Designing a minibinder for a Crp/Fnr family regulator from Gemmiger

The surface that this binder covers on its target, a Crp/Fnr family transcriptional regulator from Gemmiger, runs along a helical face rich in methionine and aromatic side chains, then crosses neighboring strands and loops with many polar and charged groups. The binder has 81 residues and meets this surface with two helices and a trailing loop.

Target sequence: MTQEMDLFVNVYHLKNPELLQKLTDLVQVRRFPRGKVILHSGEQQTQVMLLLEGIVRGYFLDLDGSEHTDCFCIRRGDPAMPPCGLEDPSPINLSTLSDCVMAVLPIPETMQLVQQYPELFNLYSTLMTESMRLHNRIKNTLCNYSAKEKFDWFLQQYPGLIFDINNRYIASFLNMTPETLSRMKSALRRTRSL

Starting binder: SQEKLIELIEKFPDLAKQYAEKLIIEVAGLSTDKTKEDMKSLFKQILKTYKEFSKLSMKLSKEHIQWLKENGLYGGDDDNN

The two are predicted to dock like this:
Amino acid sequence: MTQEMDLFVNVYHLKNPELLQKLTDLVQVRRFPRGKVILHSGEQQTQVMLLLEGIVRGYFLDLDGSEHTDCFCIRRGDPAMPPCGLEDPSPINLSTLSDCVMAVLPIPETMQLVQQYPELFNLYSTLMTESMRLHNRIKNTLCNYSAKEKFDWFLQQYPGLIFDINNRYIASFLNMTPETLSRMKSALRRTRSL
Amino acid sequence: SQEKLIELIEKFPDLAKQYAEKLIIEVAGLSTDKTKEDMKSLFKQILKTYKEFSKLSMKLSKEHIQWLKENGLYGGDDDNN
């Protein structure tokens, strides 16, 4: 089974053979090197990008030019896409933090299929709802949790990620100094293995 | 202002939940019996709802970070002052 077929069938649980054939005809598997900006803030989206392998970061710049990490995309099947509608300009930058493999579909043709196939419409709606719920949890955590609580929440939300990427991205995501994050990471290694 | 930021922080979890629940209800109403025109109309509404959520989510993030920096609070809840 190809990577993209495994994504559609085993990760997204799509079953309609006609839909699967149309998705297979449209999809391309693309590879992106580590450190690539795959979508710039303000850019019009042209492709649906679905993660097969790797790590993607969403980030934006504040008024002083500092980067702030908005989200991570780390699991097979996560949309490596901004948290906005398919026809909206992106509010954030997306970049690869590792070598990535993605299933890529053209937005116009995909939107036609979403409107024609209830199964794909339901999938799209589910992914949108999950994105909204994730961003709700992120904002609640950032606004209401202590540094320790944010760190513990991060470990639960993103299993293993703490060891896979540079501390600066995680510190930027949690609104922590790199020093505070490093101290918590060191304390974690003394008391348990992750 | 600080009052606007506090209001946004307090309202965002409820507002985001309401938008997510609206999408779930709209999708449930789409059962296999809906016409193509109904699906197109609902898809357009879902995109509009997500656009509004995205604007609010981004506004909250930017204003919260700015407020923390302006008040010397950015970087954590550390008691080391």

At the start, the binder's second helix stretches from target Phe121, past Met132 and Lys139, to Asp62, with the first helix alongside and the loop near target Asn175. Every structure here, and every gain, loss or lack of change, is a computed estimate rather than a measurement. Each round makes replacements in the incumbent, the best binder so far, and is judged against it.

What happens in round 1, when Tyr74Asn puts a small amide in place of a ring in the binder's trailing loop?

Result: Predicted affinity is about the same, and the starting design stays. Tyr74 rests against target His68 and Asn175, whereas Asn74 finds no lasting partner. Binder Leu68 and Gly76 pick up contacts with target Asn175, which may compensate.

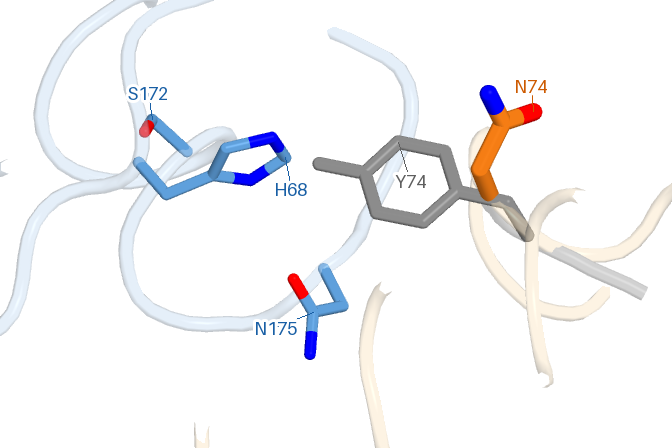
Tyr74Asn, with the old side chain in gray, the new one in orange, and target His68, Ser172 and Asn175 in blue. These views use one predicted model apiece and draw its polar contacts as dashes; the text counts only contacts that most of the models share.

Round 2 gives side chains to two loop glycines, so what follows from Gly75Val and Gly76Gln?

Result: The pair is computed to be neutral and is not kept. Gly75 only grazes target Asn175, Met176 and Thr177, while Val75 lies against them and makes a backbone hydrogen bond to Asn175. Gln76 has no steady contact, and binder Tyr74 leaves target Asn175, so contacts seem to be traded.

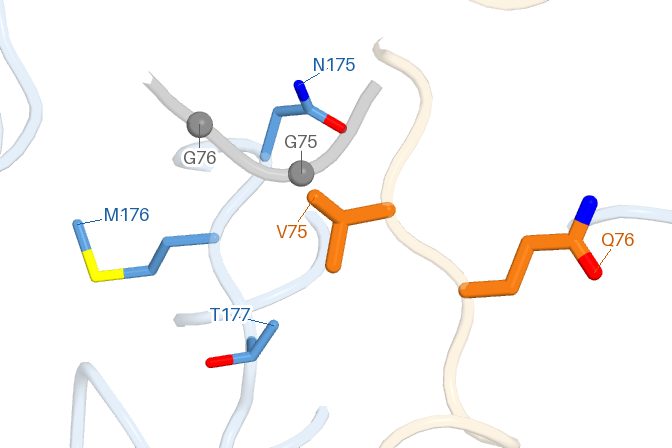
Gly75Val and Gly76Gln near target Asn175, Met176 and Thr177.

How does the same loop respond to Tyr74Trp and Gly75Asp in round 3?

Result: Predicted affinity rises, and this design becomes the incumbent. Trp74 keeps the tyrosine's partners, target His68 and Asn175. Asp75 settles against target Met176 and hydrogen bonds to Thr177 and Thr180. A carboxylate suits threonine hydroxyls and backbone amides, but neither replacement can be credited alone.

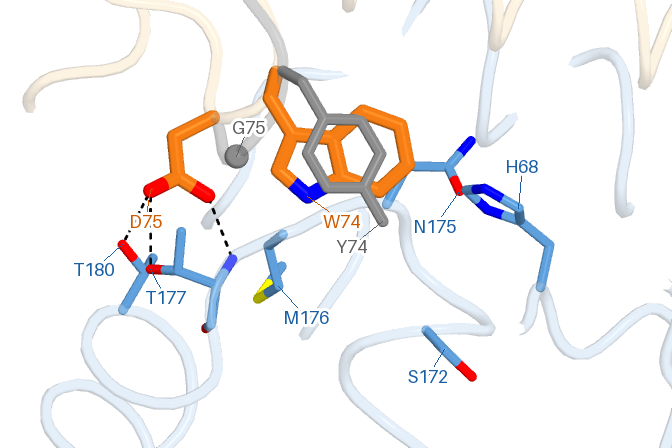
Tyr74Trp and Gly75Asp with target His68, Asn175, Thr177 and Thr180.

What if round 4 combines Leu68Arg, late in the second helix, with Asp75Gly?

Result: There is little change in predicted affinity, and the incumbent stands. Leu68 only brushes target Asn175, and Arg68 comes near the like charge of target Lys150. Gly75 loses the side-chain hydrogen bonds but links to target Thr177 backbone to backbone. Asp75 therefore appears dispensable here.

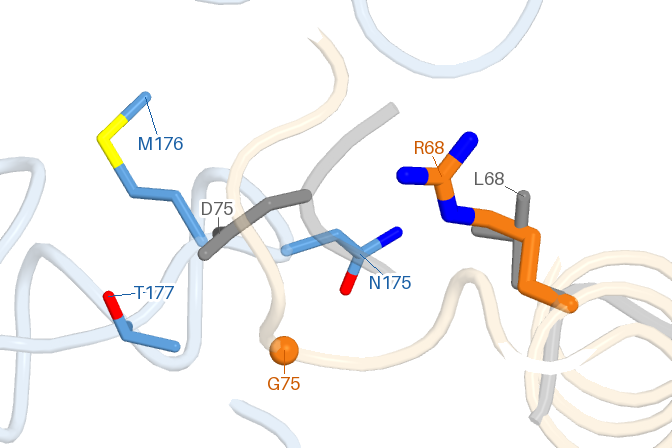
Leu68Arg and Asp75Gly near target Asn175, Met176 and Thr177, with the old binder overlaid on the new pose.

In round 5, what comes of Leu23Glu in the first helix, Leu30Lys between the helices, and Asp75Glu?

Result: Predicted affinity falls sharply, and the replacements are dropped. Leu23 covers target Met128 and Met132, and Leu30 covers Phe121, but their charged successors hold neither site. Glu75 touches target Thr177 without the aspartate's hydrogen bonds, and the binder shifts. Lost hydrophobic packing is a plausible cause, though it is not isolated.

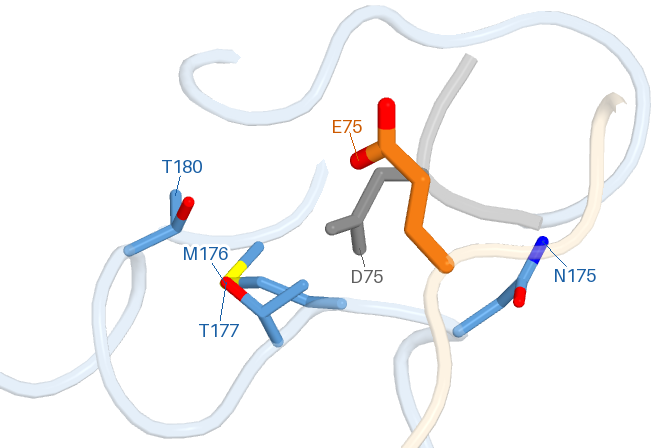
Asp75Glu beside target Asn175, Met176, Thr177 and Thr180.

What does Lys69Leu do at the end of the second helix in round 6?

Result: It is computed to be strongly unfavorable, so Lys69 stays. The lysine forms salt bridges with target Asp62 and Asp64 and a hydrogen bond to His68. With leucine, the binder cannot be placed reliably. This lone replacement suggests that the acidic patch needs a positive partner.

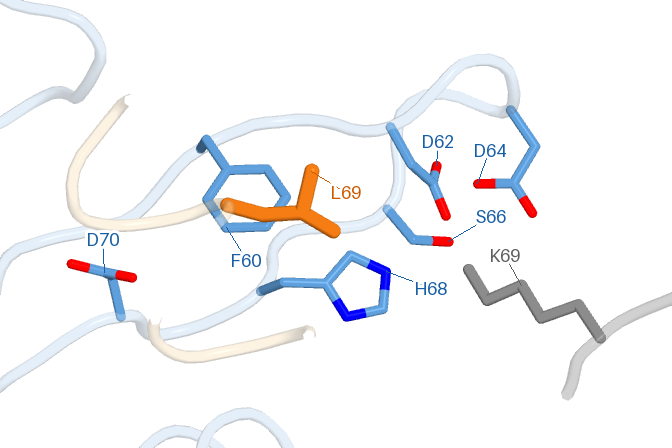
Lys69Leu overlaid on the earlier pose, with target Asp62, Asp64, Ser66 and His68.

How do Leu42Phe and Leu68Met, two nonpolar exchanges in the second helix, fare in round 7?

Result: A large decrease in predicted affinity leaves the incumbent in place. Leu42 sits against target Phe121, and Leu68 skims Asn175. The variant has no dependable binding arrangement, so contacts cannot explain the loss, and crowding by the new ring is only a possibility.

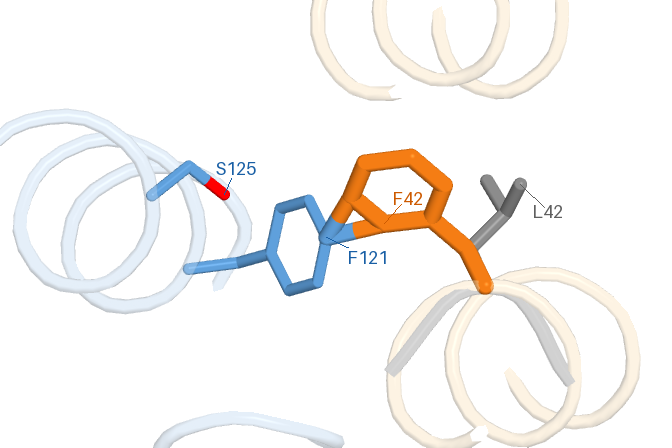
Leu42Phe with target Phe121 and Ser125.

What would you expect in round 8 from Tyr50Phe and Phe53Leu, midway along the second helix, together with Asp75Ser?

Result: Predicted affinity decreases greatly, and none is retained. Phe50 still meets target Met128 and Met132 but lacks the hydroxyl that bonds to Ser131. Leu53 keeps target Met132 and loses His135, Ser75 makes only a backbone hydrogen bond to target Thr177, and the binder moves. The original aromatic pair may help to seat the helix.

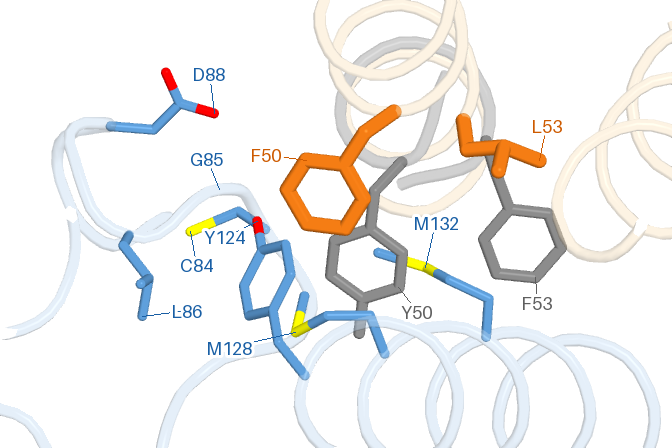
Tyr50Phe and Phe53Leu among target Cys84, Gly85, Met128 and Met132.

Round 9 enlarges a small residue of the second helix, so what is the effect of Ser61Tyr?

Result: Predicted affinity falls steeply, and the incumbent keeps its serine. Ser61 scarcely reaches the target, whereas Tyr61 presses against target Phe60, Lys139 and Leu142 and hydrogen bonds to Asn175. Those gains do not explain the outcome. Binder Ile9, Ile46 and Tyr50 lose packing, so fitting the ring may carry a cost elsewhere.

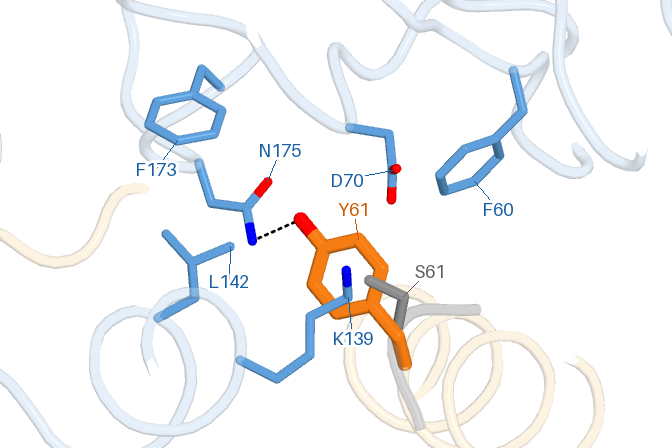
Ser61Tyr with target Phe60, Lys139, Leu142 and Asn175.

What happens when round 10 brings Pro13Glu and Tyr19Phe to the first helix and Ser57Asp to the second?

Result: Predicted affinity increases, and all three pass into the incumbent. Pro13 hardly engages the target, but Glu13 meets target Thr129 and forms a salt bridge with Arg133. Phe19 lies on target Phe121, whereas Tyr19 grazes Met132. Asp57 turns a hydrogen bond with target Lys139 into a salt bridge, despite the like charge of target Asp70 nearby.

The binder also repositions, with its Ile9 moving from target Cys143 to Met132 and Arg133. Charge pairing and the removal of a helical proline could both contribute, but their shares are unknown.

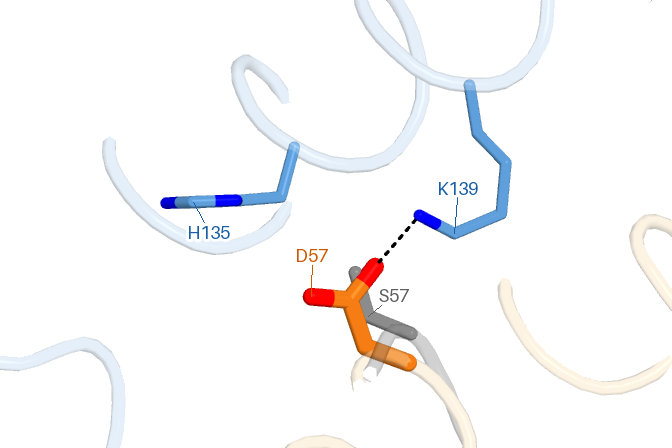
Ser57Asp beside target His135 and Lys139.

In round 11, how does Phe43Glu, early in the second helix, affect the design?

Result: The replacement is computed to be highly unfavorable and is discarded. Phe43 nestles among target Met111, Val114, Gln115 and Phe121, and with glutamate no trustworthy complex emerges. This largely nonpolar patch probably offers a carboxylate little in return for the water it must shed.

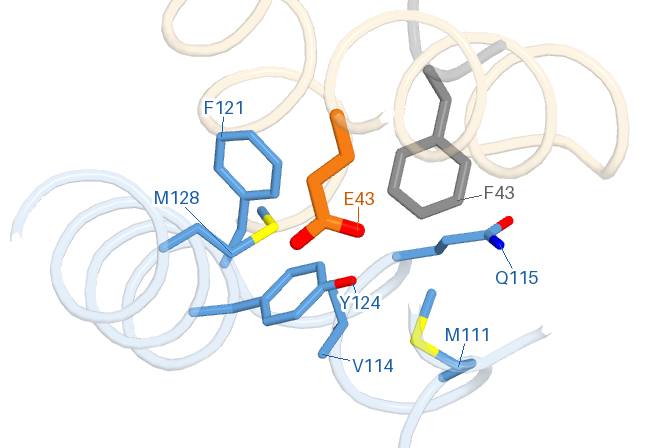
Phe43Glu overlaid on the earlier pose, with target Met111, Val114, Gln115 and Phe121.

Where do Glu13Lys and Leu23Pro, both in the first helix, lead in round 12?

Result: Predicted affinity falls a long way, and the incumbent remains. Glu13 pairs with target Arg133 and Leu23 touches target Pro118, but the variant's placement is uncertain. Lysine could repel the arginine and proline could break the helix, and either might suffice.

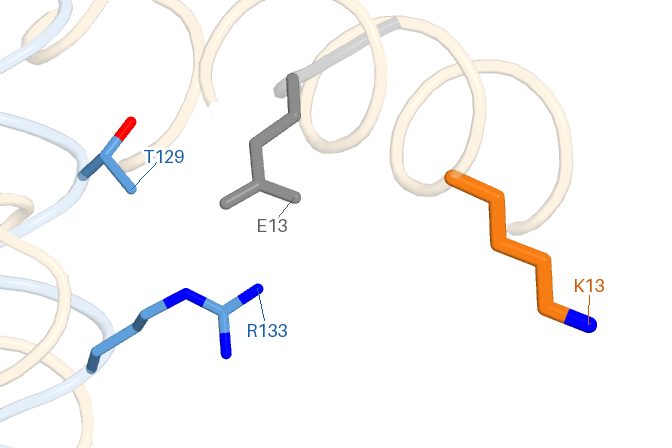
Glu13Lys overlaid on the earlier pose, with target Thr129 and Arg133.

What about round 13, with Leu5Ala in the first helix, Phe43Ile in the second and Asp79Asn in the tail?

Result: The set is computed to be very unfavorable and is left behind. In the incumbent, Leu5 touches target Lys139, Phe43 occupies the patch around target Val114, and Asp79 has no stable partner. The variant yields no reliable pose. Isoleucine may fail to fill the ring's space, though the other replacements could matter too.

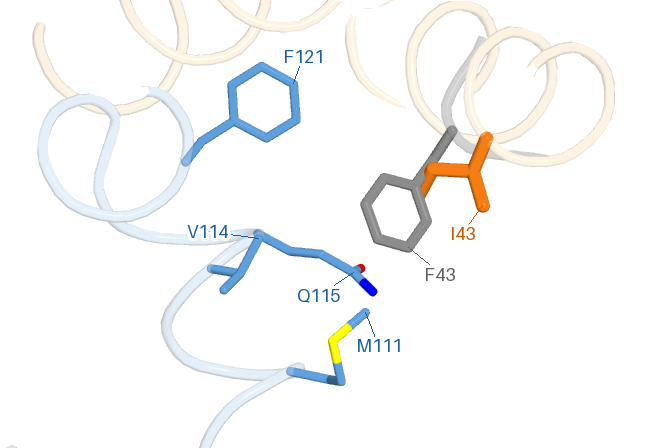
Phe43Ile overlaid on the earlier pose, with target Met111, Val114, Gln115 and Phe121.

How does the binder take Phe43Leu, Asp75Gly and Asp79Ala in round 14?

Result: Predicted affinity decreases markedly, so the incumbent is unchanged. Leu43 loses the phenylalanine's contacts, Gly75 gives up the hydrogen bonds to target Thr177 and Thr180, and position 79 stays unengaged. The binder shifts, and its Phe53 leaves target His135. Again the replacements are mixed, but hydrophobicity alone seems insufficient at position 43.

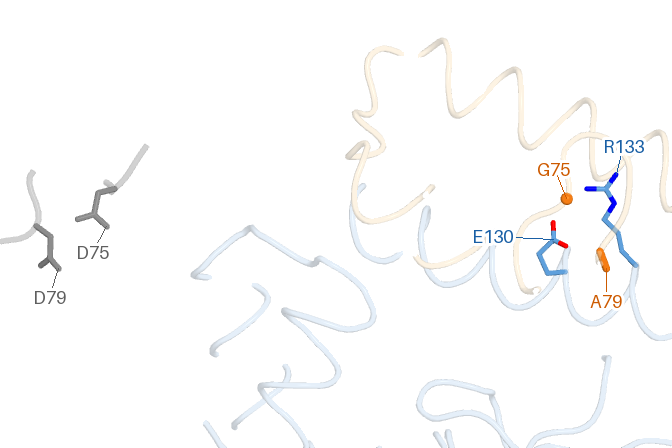
Asp75Gly and Asp79Ala with target Glu130 and Arg133, the old binder overlaid on the new pose.

What does Ser61Tyr do in round 15, made this time in the present incumbent?

Result: It is computed to be favorable and is carried forward. Ser61 hydrogen bonds to target Lys139, whereas Tyr61 fits against Phe60, Asp70, Lys139 and Leu142 and bonds to the backbone of target Thr69. Binder Phe19 and Leu23 also gain contact with target Gln115. Only the replacements of round 10 separate this design from that of round 9, so the pose they bring probably accommodates the ring better.

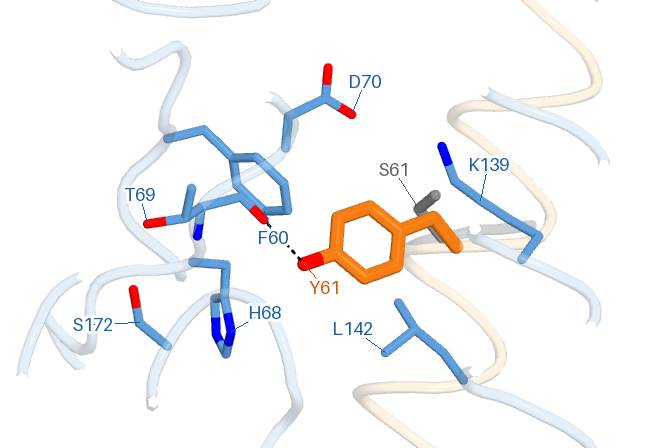
Ser61Tyr with target Phe60, Thr69, Asp70, Lys139 and Leu142.

What follows in round 16 from Leu5Met, Lys51Gln and Tyr61His, spread over both helices?

Result: Predicted affinity holds roughly level, and the incumbent stays. Met5 firms up a faint contact with target Asn136. Gln51 exchanges salt bridges with target Glu87 and Asp88 for a hydrogen bond to Asp88. His61 preserves much of the tyrosine's packing and hydrogen bonds to target Asp70, suggesting that another polar ring can serve.

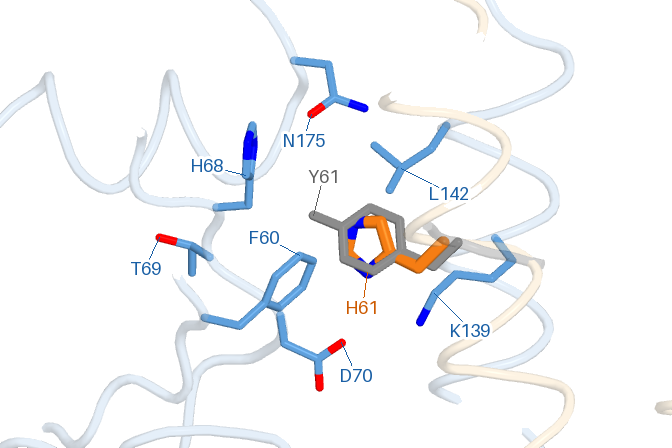
Tyr61His with target Phe60, Asp70, Lys139 and Leu142.

In round 17, what is the effect of Ala20Ile in the first helix with Asp75Ser in the loop?

Result: The computed effect is about neutral, and neither is adopted. Ala20 touches target Phe121, and Ile20 extends to Pro118 and Asn122 as well. Ser75 loses the hydrogen bonds to target Thr177 and Thr180. A gain may cancel a loss, or both may be small.

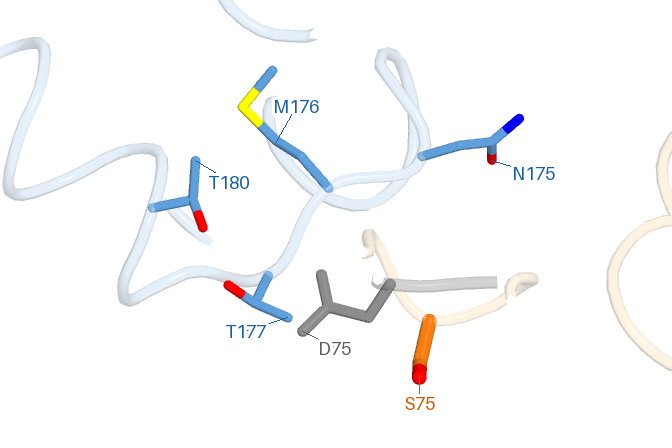
Asp75Ser near target Asn175, Met176, Thr177 and Thr180.

How does the first helix respond to Gln2Ile, Leu5His and Ala20Leu in round 18?

Result: Predicted affinity hardly moves, and the incumbent is retained. Ile2 keeps target Asn140 and adds Lys139. His5 hydrogen bonds to target Asn136, which Leu5 only brushes, and Leu20 reaches target Pro118 as well as Phe121. Extra contacts evidently need not raise predicted affinity.

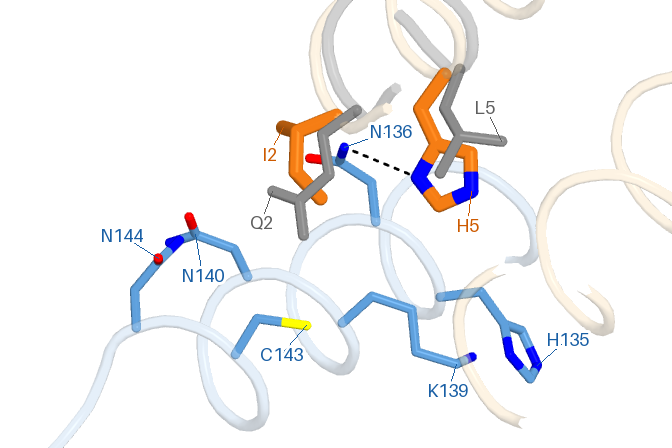
Gln2Ile and Leu5His with target Asn136, Lys139 and Asn140.

The best design overall is that of round 15, with predicted affinity far above the start and a confidently modelled interface. It carries Pro13Glu, Tyr19Phe, Ser57Asp, Ser61Tyr, Tyr74Trp and Gly75Asp.

Final binder: SQEKLIELIEKFEDLAKQFAEKLIIEVAGLSTDKTKEDMKSLFKQILKTYKEFSKLDMKLYKEHIQWLKENGLWDGDDDNN

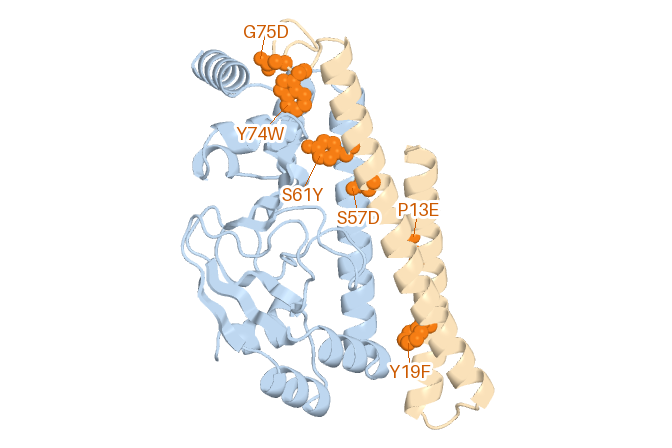
The final complex, with the target in pale blue, the binder in pale orange and the side chains that differ from the start as orange spheres.

What, then, does this target want from a binder? Along its helical face, the predictions favor nonpolar side chains of the appropriate shape. Binder Phe43 fills the patch at target Met111, Val114 and Phe121, and binder Tyr50 and Phe53 lie over target Met132, although that pair is only tested jointly and with a loop replacement. The first helix adds hydrophobic cover through Ile9, Phe12, Phe19 and Leu23.

Around this core, the predictions favor complementary charges. The clearest case is binder Lys69 against target Asp62 and Asp64. Binder Glu13 and Asp57, facing target Arg133 and Lys139, have support as part of a group. Binder position 61 suits a polar ring, tyrosine or apparently histidine, but tyrosine helps only once Glu13, Phe19 and Asp57 are present. In the loop, Trp74 with Asp75 is favored, though some designs lose the aspartate with little predicted cost.

The predictions argue against putting charges on the nonpolar patches, making position 69 hydrophobic, or giving up the ring at position 43. More tentatively, they disfavor proline at 23, lysine at 13 and extra bulk at 42. They also favor judging each replacement in its current setting, since the same side chain can lower predicted affinity in one design and raise it in another.